# Editing a nanobody against a GNAT family N-acetyltransferase

The target was a GNAT family N-acetyltransferase from Bacillales.

Target sequence: MNQLDDLYEPNWENTANKLMEYHVEALFVHDQHSRLLTINENLGPTVPAPAFFLGRTIDGKAVCRFRYDVADKTATRLQELSLEEPSISEFPAKPKYFAEYMALLHGQQYTMGPCYFVPRKVTPSLQVKSLTRENAANWLPHDFEWLIRELDVSQPCVALVHQNRAVSICRSVRITNFAHEAGIETLKEYRGNGFAPAVVAAWAIAVRKLGCLPLYSTLAENHSSQSVASKLGLAYYGSNFTIA

Starting nanobody, numbered sequentially: EVQLVESGGGLVQPGGSLRLSCAASGRTFLIDRMAWFRQAPGQEREFVAGISWSIDLPLYADSVRGRFTNSRDNSKNTLYLQMNSLRAEDTAVYYCAAALRRTTPRGNVLLNMDYWGQGTLVTVSS

The two are predicted to dock like this:
């Protein structure tokens, strides 16, 4: 095994559909028939899942999920169309069959965005602190006071402390047996200083120590989060798309 | 209920190899993930290797990557850990663990595992 293999997960391009399956399993709670029930929230009220999830991948193998109330005939048709979606090499094109998906579901709202995996080679450029319920009061400014409620269930949670204040945080916002999704918050005054990349990198190391994959996804219109992915050299594996 | 039985531990010299087995029985159709953890004396239990039962993408701790190989035999509901190039620091009790598929949001479960075997001792000593 050469040095480049140690920096990157070997064959991740050939496993993009498996990464996409981990992603959708992290985003949503599924029933025993793999139908979507709710958003996978660590804390707070139950929120319904979208009617349709489509994950397009760089290996060309799409991943679909359907909410429990989507008729089997409709789900079959959606899945048939998804098999003809082309592979993607970069985000953010709409699906080839966007109009057909919207029509079949009578959809009014959709989301889409790029999906990344944090490679082993990604390390923090700055020192960060792990936040726990016991130490958070030492660091959290008023703007992040809400985080205290989540700390027991949104772990790992790491922060960059600047002038005795946590100015950027990354914590797990979707958690499964296999994968965690990153949730990032940076104080407005401190954006653009390399703080978000540092906390994402440190968070990913902590997630891997639990034996889980560190995943990072964002919306097509969230250019700040996409900039973090670019600065870190995160591994793009696909694009998600949902219809409410 | 799922039952997990580990085997294959023992005494081995540095540089040697062992293969651990974990046989799962009971309501195994509920299993979502199986994994190996280890605990050395005076240390916290740590993740070693894991595999999704449905997706088949193995994961490894950095300390064992390239030396240990996780694999499974679905026909026997058995998880294997091939341990090569063993070192003194690999000495520990090795535990097999299983996590069930969740149909509700994440709960507070230790190391995200629902069932644990009794462990098998691996000693690496000259």

All structures and outcomes here were computed, not measured, with each edit judged by how a prediction model rated the interface.

## CDR2 and the middle of CDR3

The first variant was Ser52→Asn + Leu57→Tyr + Thr104→Pro. In CDR2, Ser52 had rested on target Phe178 and Leu57 on target Thr15, Lys18 and Tyr22, while Thr104 in CDR3 grazed target Val29. It was a far poorer predicted binder than its parent, the starting design, and was dropped. The model could not place it reliably. Larger CDR2 side chains may have crowded the interface, or proline may have distorted CDR3.

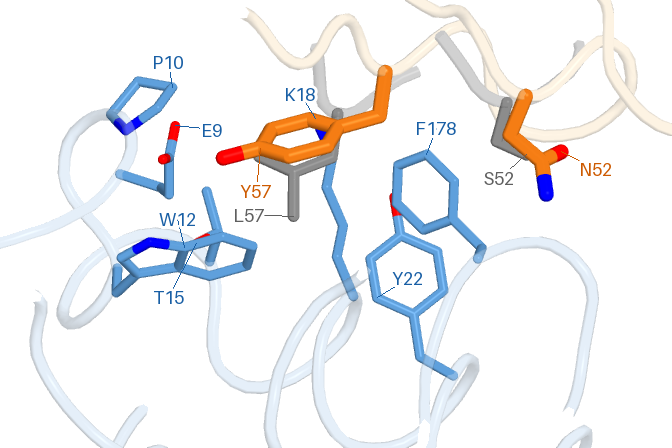
Leu57→Tyr and Ser52→Asn, with old side chains in gray, new ones in orange and target residues, including Lys18, Tyr22 and Phe178, in blue. The close-ups each come from a single predicted structure, whose polar contacts are dashed; the description keeps to bonds found in a majority of the models.

Arg106→Val replaced a CDR3 side chain that lay against target Ile175. Predicted binding was about unchanged, and the parent stayed. Valine only brushed target Asn42, while the backbone of binder Ile55 gained a hydrogen bond to target Tyr22. The long arginine seemed dispensable at this stage.

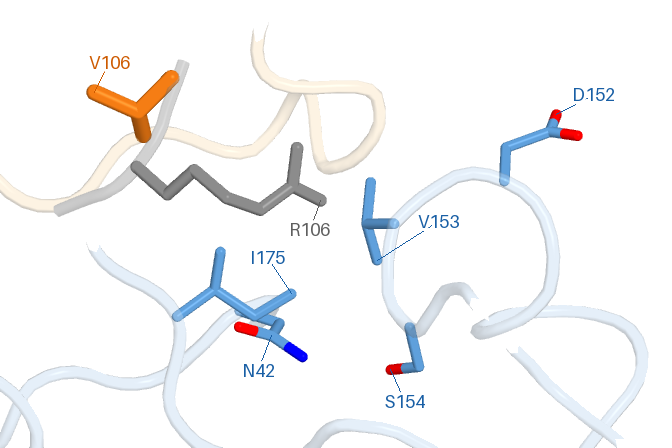
Arg106→Val near target Asn42 and Ile175.

## Around target Asn177 and the Lys18–Tyr22 helix

Arg33→Lys altered a CDR1 residue that hydrogen-bonded to the backbone of target Asn177 and Gly211 and packed against Asn177 and Phe178. This variant outperformed in silico and became the parent. Lysine kept those contacts, and in CDR3, Thr103 settled onto target Val29 and Pro105 onto Ile175. Its compact amine may serve the backbone carbonyls with less crowding than a broad guanidinium group.

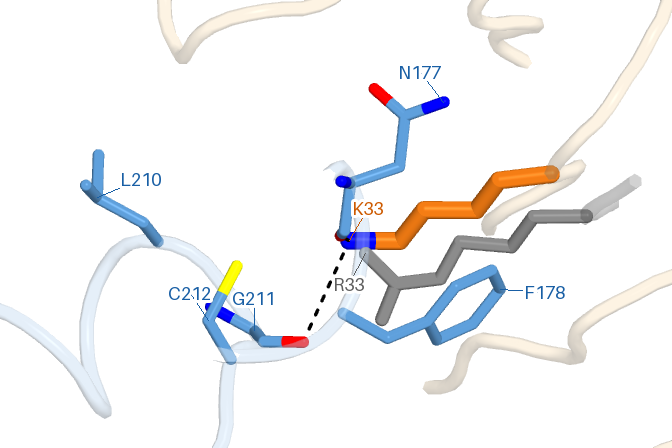
Arg33→Lys beside target Asn177, Phe178 and Gly211.

Asp56→Glu lengthened a CDR2 residue that only skimmed target Lys18. The variant was predicted to bind more weakly and was discarded. Glutamate came no closer to engaging the lysine, so the contacts do not explain the loss.

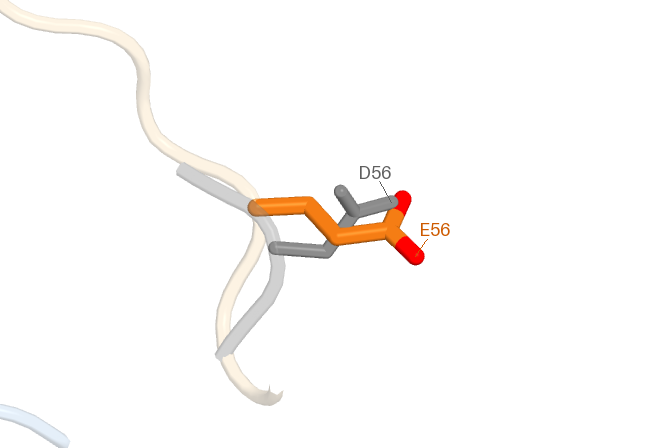
Asp56→Glu, with no target residue near enough to draw.

Next came Leu30→Ser + Ile55→Val + Pro105→Arg. Leu30 had no stable partner, Ile55 sat on target Glu21 and Tyr22, and Pro105 on target Val153 and Ile175. The combination underperformed in silico and was not kept. The nanobody shifted: Val55 lay on target Lys18 and Tyr22, Arg105 bonded to the backbone of target Glu41, and Ser30 stayed free. Binder Leu57 left target Lys18 and Thr103 left target Val29. That lost packing may have been the cost, though no single edit could be blamed.

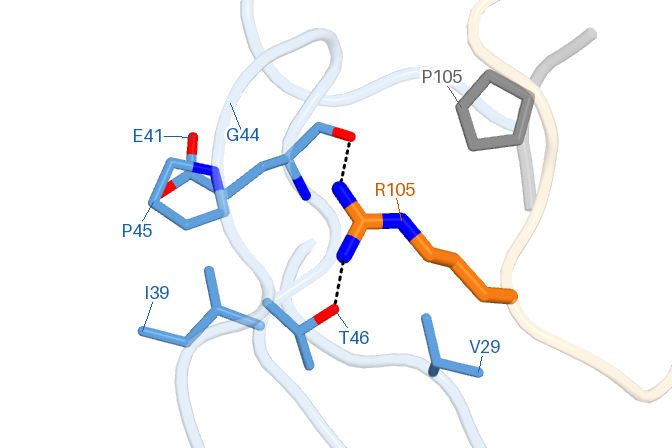
Pro105→Arg near target Glu41 and Gly44, with the old binder laid onto the new pose.

In Lys33→Thr + Ala99→Ile, the lysine had been linking the backbone of target Asn177 and Gly211, and Ala99 made glancing contact with Asn177. By the model, this variant was much less likely to bind, and it was set aside without a dependable pose. Threonine is probably too short to reach both carbonyls, and isoleucine may have crowded Asn177.

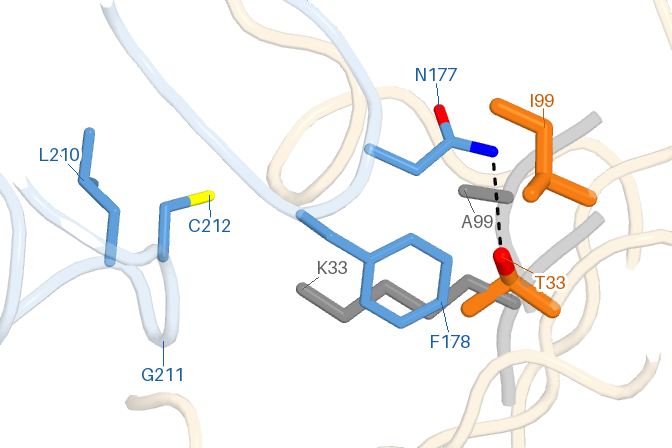
Lys33→Thr and Ala99→Ile near target Asn177, Phe178 and Gly211.

Ile55→Phe + Arg101→Gly changed a residue seated on target Glu21 and Tyr22 and another just within reach of target His30 and Asn177. Predicted binding was far weaker, so the parent stood. Again no convincing pose emerged. The ring may have been too bulky against the helix, or glycine may have loosened CDR3.

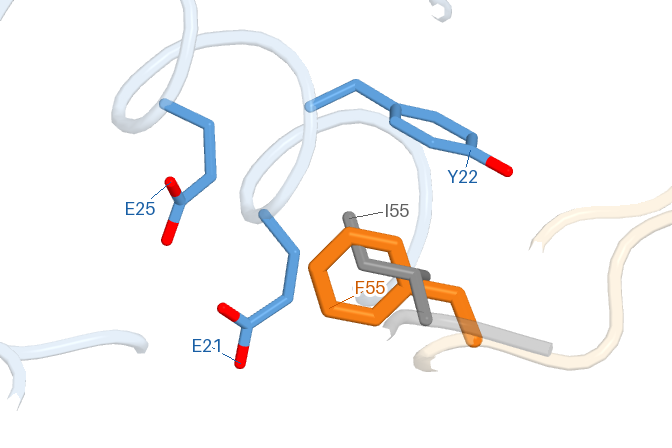
Ile55→Phe beside target Glu21, Tyr22 and Glu25.

Ser52→Gly + Ser54→Lys + Val109→Leu involved only one steady contact, that of Ser52 with target Phe178. The result was a better predicted binder, and all three edits passed into the parent. Gly52 hardly met Phe178, Lys54 and Leu109 found no consistent partner, and framework Asp62 gained packing against target Arg120. Glycine may have let CDR2 settle more comfortably, but the contacts offer little explanation and the edits were never separated.

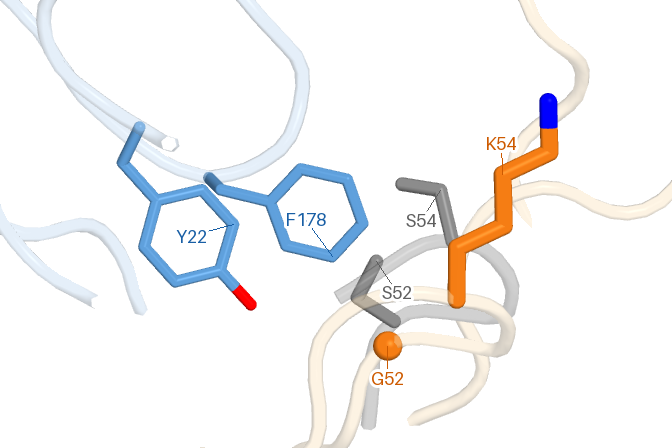
Ser52→Gly and Ser54→Lys near target Tyr22 and Phe178.

Ile55→Val + Pro58→Lys followed. Ile55 now touched target Lys18, Glu21 and Tyr22, with a backbone hydrogen bond to Tyr22, while Pro58 had no regular contact. The variant performed like the parent in silico and was not adopted. Lys58 stayed free, Val55 and Leu57 met target Phe178, and Phe47 met target Lys209. Binder Asp56 traded its backbone bond to target Lys18 for a salt bridge. These gains apparently offset lost packing, including Leu57 on target Lys18 and Asp62 on target Arg120.

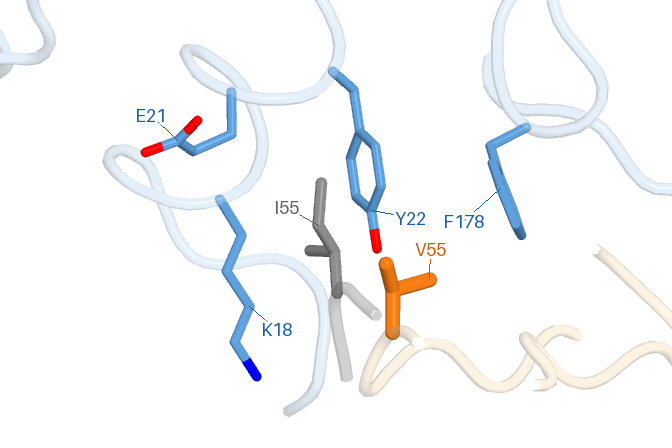
Ile55→Val among target Lys18, Glu21, Tyr22 and Phe178.

## The flanks and tip of CDR3

Leu100→Trp + Leu111→Ile changed a residue whose backbone bonded to target Asn177 and one that grazed target Leu210. It was a poorer predicted binder and was dropped. Trp100 kept the backbone bond but added no packing, and Ile111 lost touch with the target. The indole may have been bulk with nowhere useful to go, although the isoleucine could also have contributed.

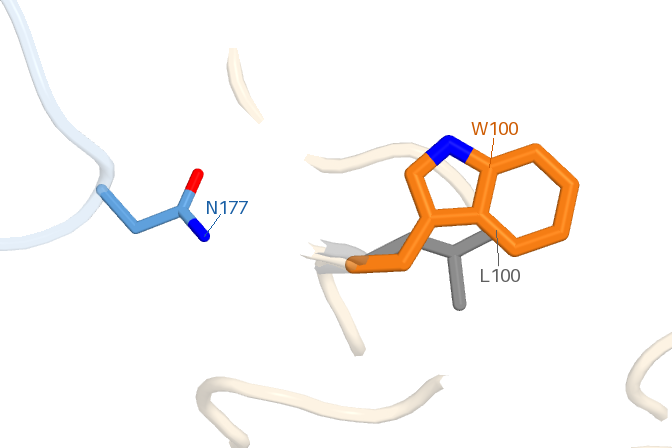
Leu100→Trp next to target Asn177.

With Arg102→Pro + Leu111→Tyr, both old residues were marginal, brushing target Asn177 and Leu210 respectively. The variant was about as likely to bind, by the model, and the parent was retained. Pro102 remained marginal, while Tyr111 packed properly on Leu210. That gain was perhaps cancelled as binder Leu59, Thr103 and Pro105 lost their packing on target Cys212, Val29 and Val153, respectively.

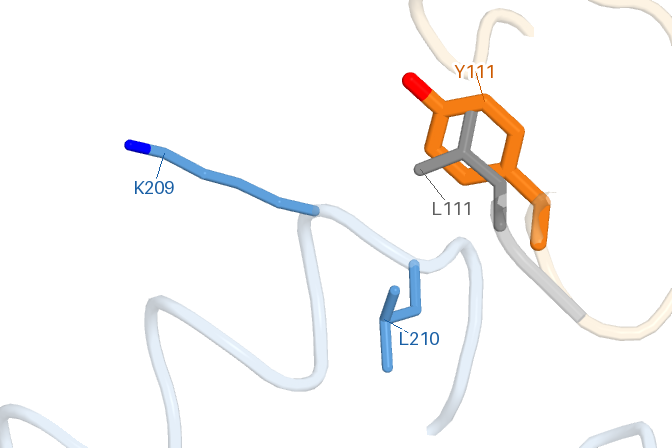
Leu111→Tyr near target Lys209 and Leu210.

Thr103→Tyr + Pro105→Arg remodelled the loop's tip. Thr103 had touched target Val29 and made a backbone hydrogen bond with Asn40, and Pro105 had rested on target Asn42, Val153 and Ile175. This pair was predicted to bind more tightly and became the parent. Tyr103 lay across target Asp31 and Gln32, while Arg105 ran along target Glu41 and bonded to the backbone of Gly44, though binder Asp62 lost its packing on target Arg120. Long side chains with polar ends plausibly suit these acidic, polar surroundings. Since Pro105→Arg had also appeared in a weaker predicted binder, any benefit from it probably depended on context.

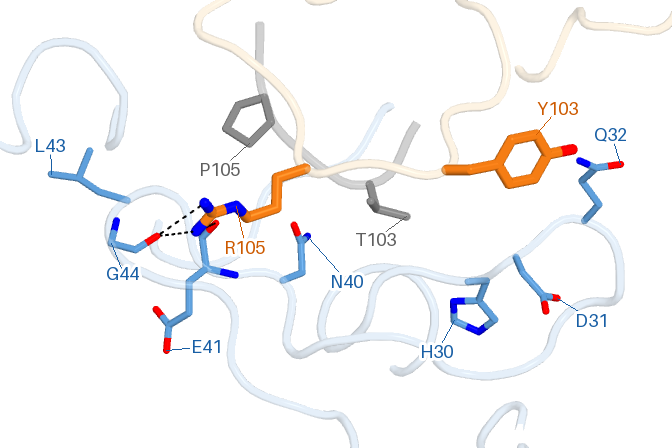
Pro105→Arg and Thr103→Tyr near target Asp31, Gln32, Glu41 and Gly44, with the old binder laid onto the new pose.

## The Trp12–Tyr22 pocket and the Asn177 loop

Leu57→Val shortened a side chain now nestled among target Leu7, Trp12, Tyr22 and Leu213. It made no clear difference in silico, and leucine stayed. Valine kept Trp12 and Tyr22 and exchanged the leucines for target Lys18 and Phe178. Binder Asp56 left Trp12, and Arg105 gained a bond to the backbone of target Leu43. This hydrophobic pocket seemed to accept either aliphatic residue.

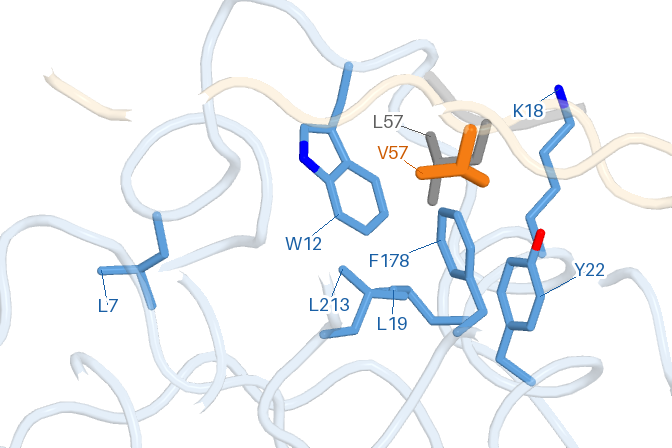
Leu57→Val among target Leu7, Trp12, Tyr22, Phe178 and Leu213.

Lys33→Trp + Tyr103→His replaced the lysine bonded to target Asn177 and Gly211 and the tyrosine lying on target Asp31 and Gln32. The variant underperformed badly in silico and was rejected. Trp33 still packed on Asn177 and Phe178 but made neither backbone bond. The pose moved, with His103 touching target Val29 and Asn40 and bonding to the backbone of Glu25, while Arg105 left target Glu41. Together with the threonine variant, this suggested that position 33 needs a long, charged donor, though neither substitution was tested alone.

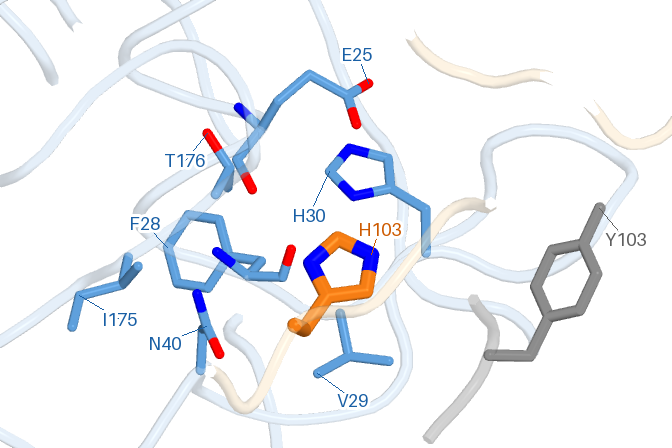
Tyr103→His near target Glu25, Val29 and Asn40, with the old binder laid onto the new pose.

Leu110→Ile changed a CDR3 residue with no lasting target contact. Predicted binding stayed level, and the edit was not carried forward. Isoleucine merely grazed target Leu210, consistent with a conservative swap at the rim.

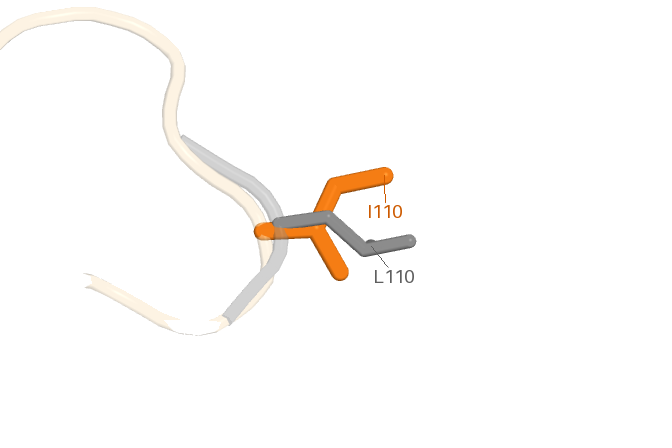
Leu110→Ile, with no target residue close enough to show.

Leu57→Tyr + Arg105→Val + Asn112→Leu touched separate sites. Leu57 occupied the pocket by target Trp12 and Tyr22, Arg105 engaged target Glu41 and Gly44, and Asn112 bonded to the backbone of target Thr176. The variant was predicted to bind far more weakly and was discarded. In a shifted pose, Tyr57 met target Thr15, Lys18, Leu19, Tyr22 and Leu213, while binder Asp56 and Pro58 came off target Trp12. Val105 and Leu112 only skimmed target Val153 and Asn177. Lost hydrogen bonds probably hurt, and both variants carrying Tyr57 fared badly, suggesting that the ring is too large here.

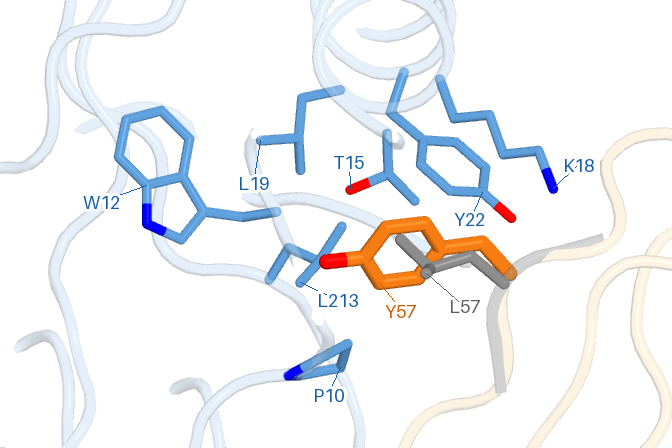
Leu57→Tyr among target Trp12, Lys18, Leu19, Tyr22 and Leu213.

Leu100→Val trimmed the residue whose backbone bonded to target Asn177. It was a comparable predicted binder, and the parent remained. The bond survived, although binder Asp56 lost its packing on target Trp12. A main-chain contact would be expected to tolerate such a modest side-chain change.

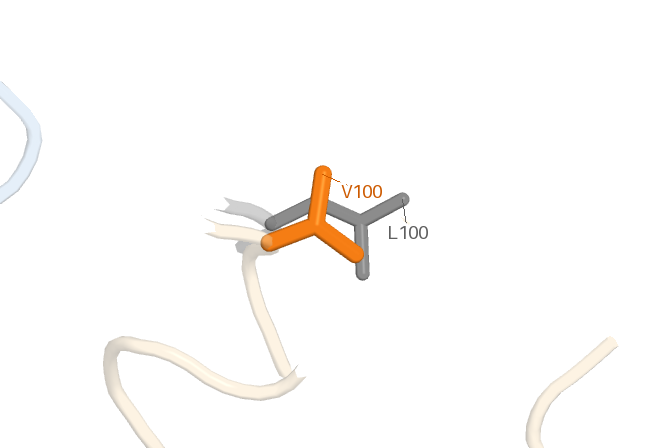
Leu100→Val, with no target residue within drawing range.

## The whole interface

The best design carried Arg33→Lys + Ser52→Gly + Ser54→Lys + Thr103→Tyr + Pro105→Arg + Val109→Leu. It was a far better predicted binder than the start, with a confidently modelled interface.

Final sequence: EVQLVESGGGLVQPGGSLRLSCAASGRTFLIDKMAWFRQAPGQEREFVAGIGWKIDLPLYADSVRGRFTNSRDNSKNTLYLQMNSLRAEDTAVYYCAAALRRYTRRGNLLLNMDYWGQGTLVTVSS

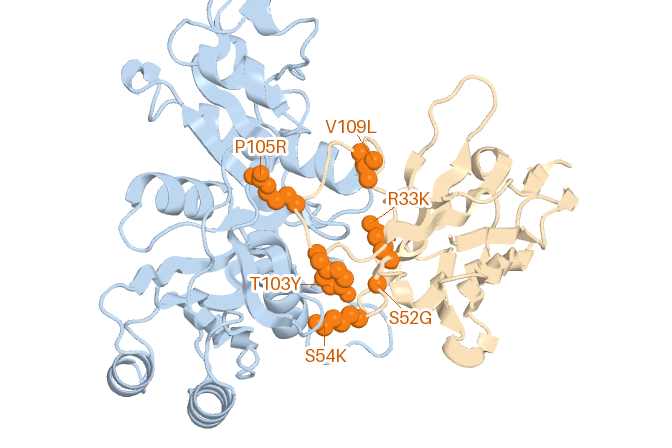
The final complex, with the target pale blue, the binder pale orange and side chains that differ from the start as orange spheres.

The predictions favored a polar anchor around target Asn177, held by binder Asp32, Lys33, Arg106 and the backbone of Leu100, with Asn112 bonding to neighboring Thr176. At position 33, a long, slender donor that also reaches target Gly211 was preferred, and lysine over arginine was the only gain traced to a single edit.

In CDR2, they favored aliphatic residues at 55 and 57 against the target's Tyr22 helix and adjoining pocket, with Leu59 on target Cys212 and Leu213. Gly52 and Lys54 arrived together, and the lysine eventually formed a salt bridge with target Glu25. The framework contributed too, with Phe47 on target Leu210 and Gly211 and Asp62 paired with target Arg120. At the CDR3 tip, the model preferred Tyr103 with Arg105, reaching target Asp31, Gln32, Glu41 and Gly44.

The predictions argued against glutamate at 56 and, on the evidence of combined edits only, against aromatic rings at 33, 55, 57 and 100, a short residue at 33, and hydrophobic replacements for the hydrogen-bonding residues at 105 and 112.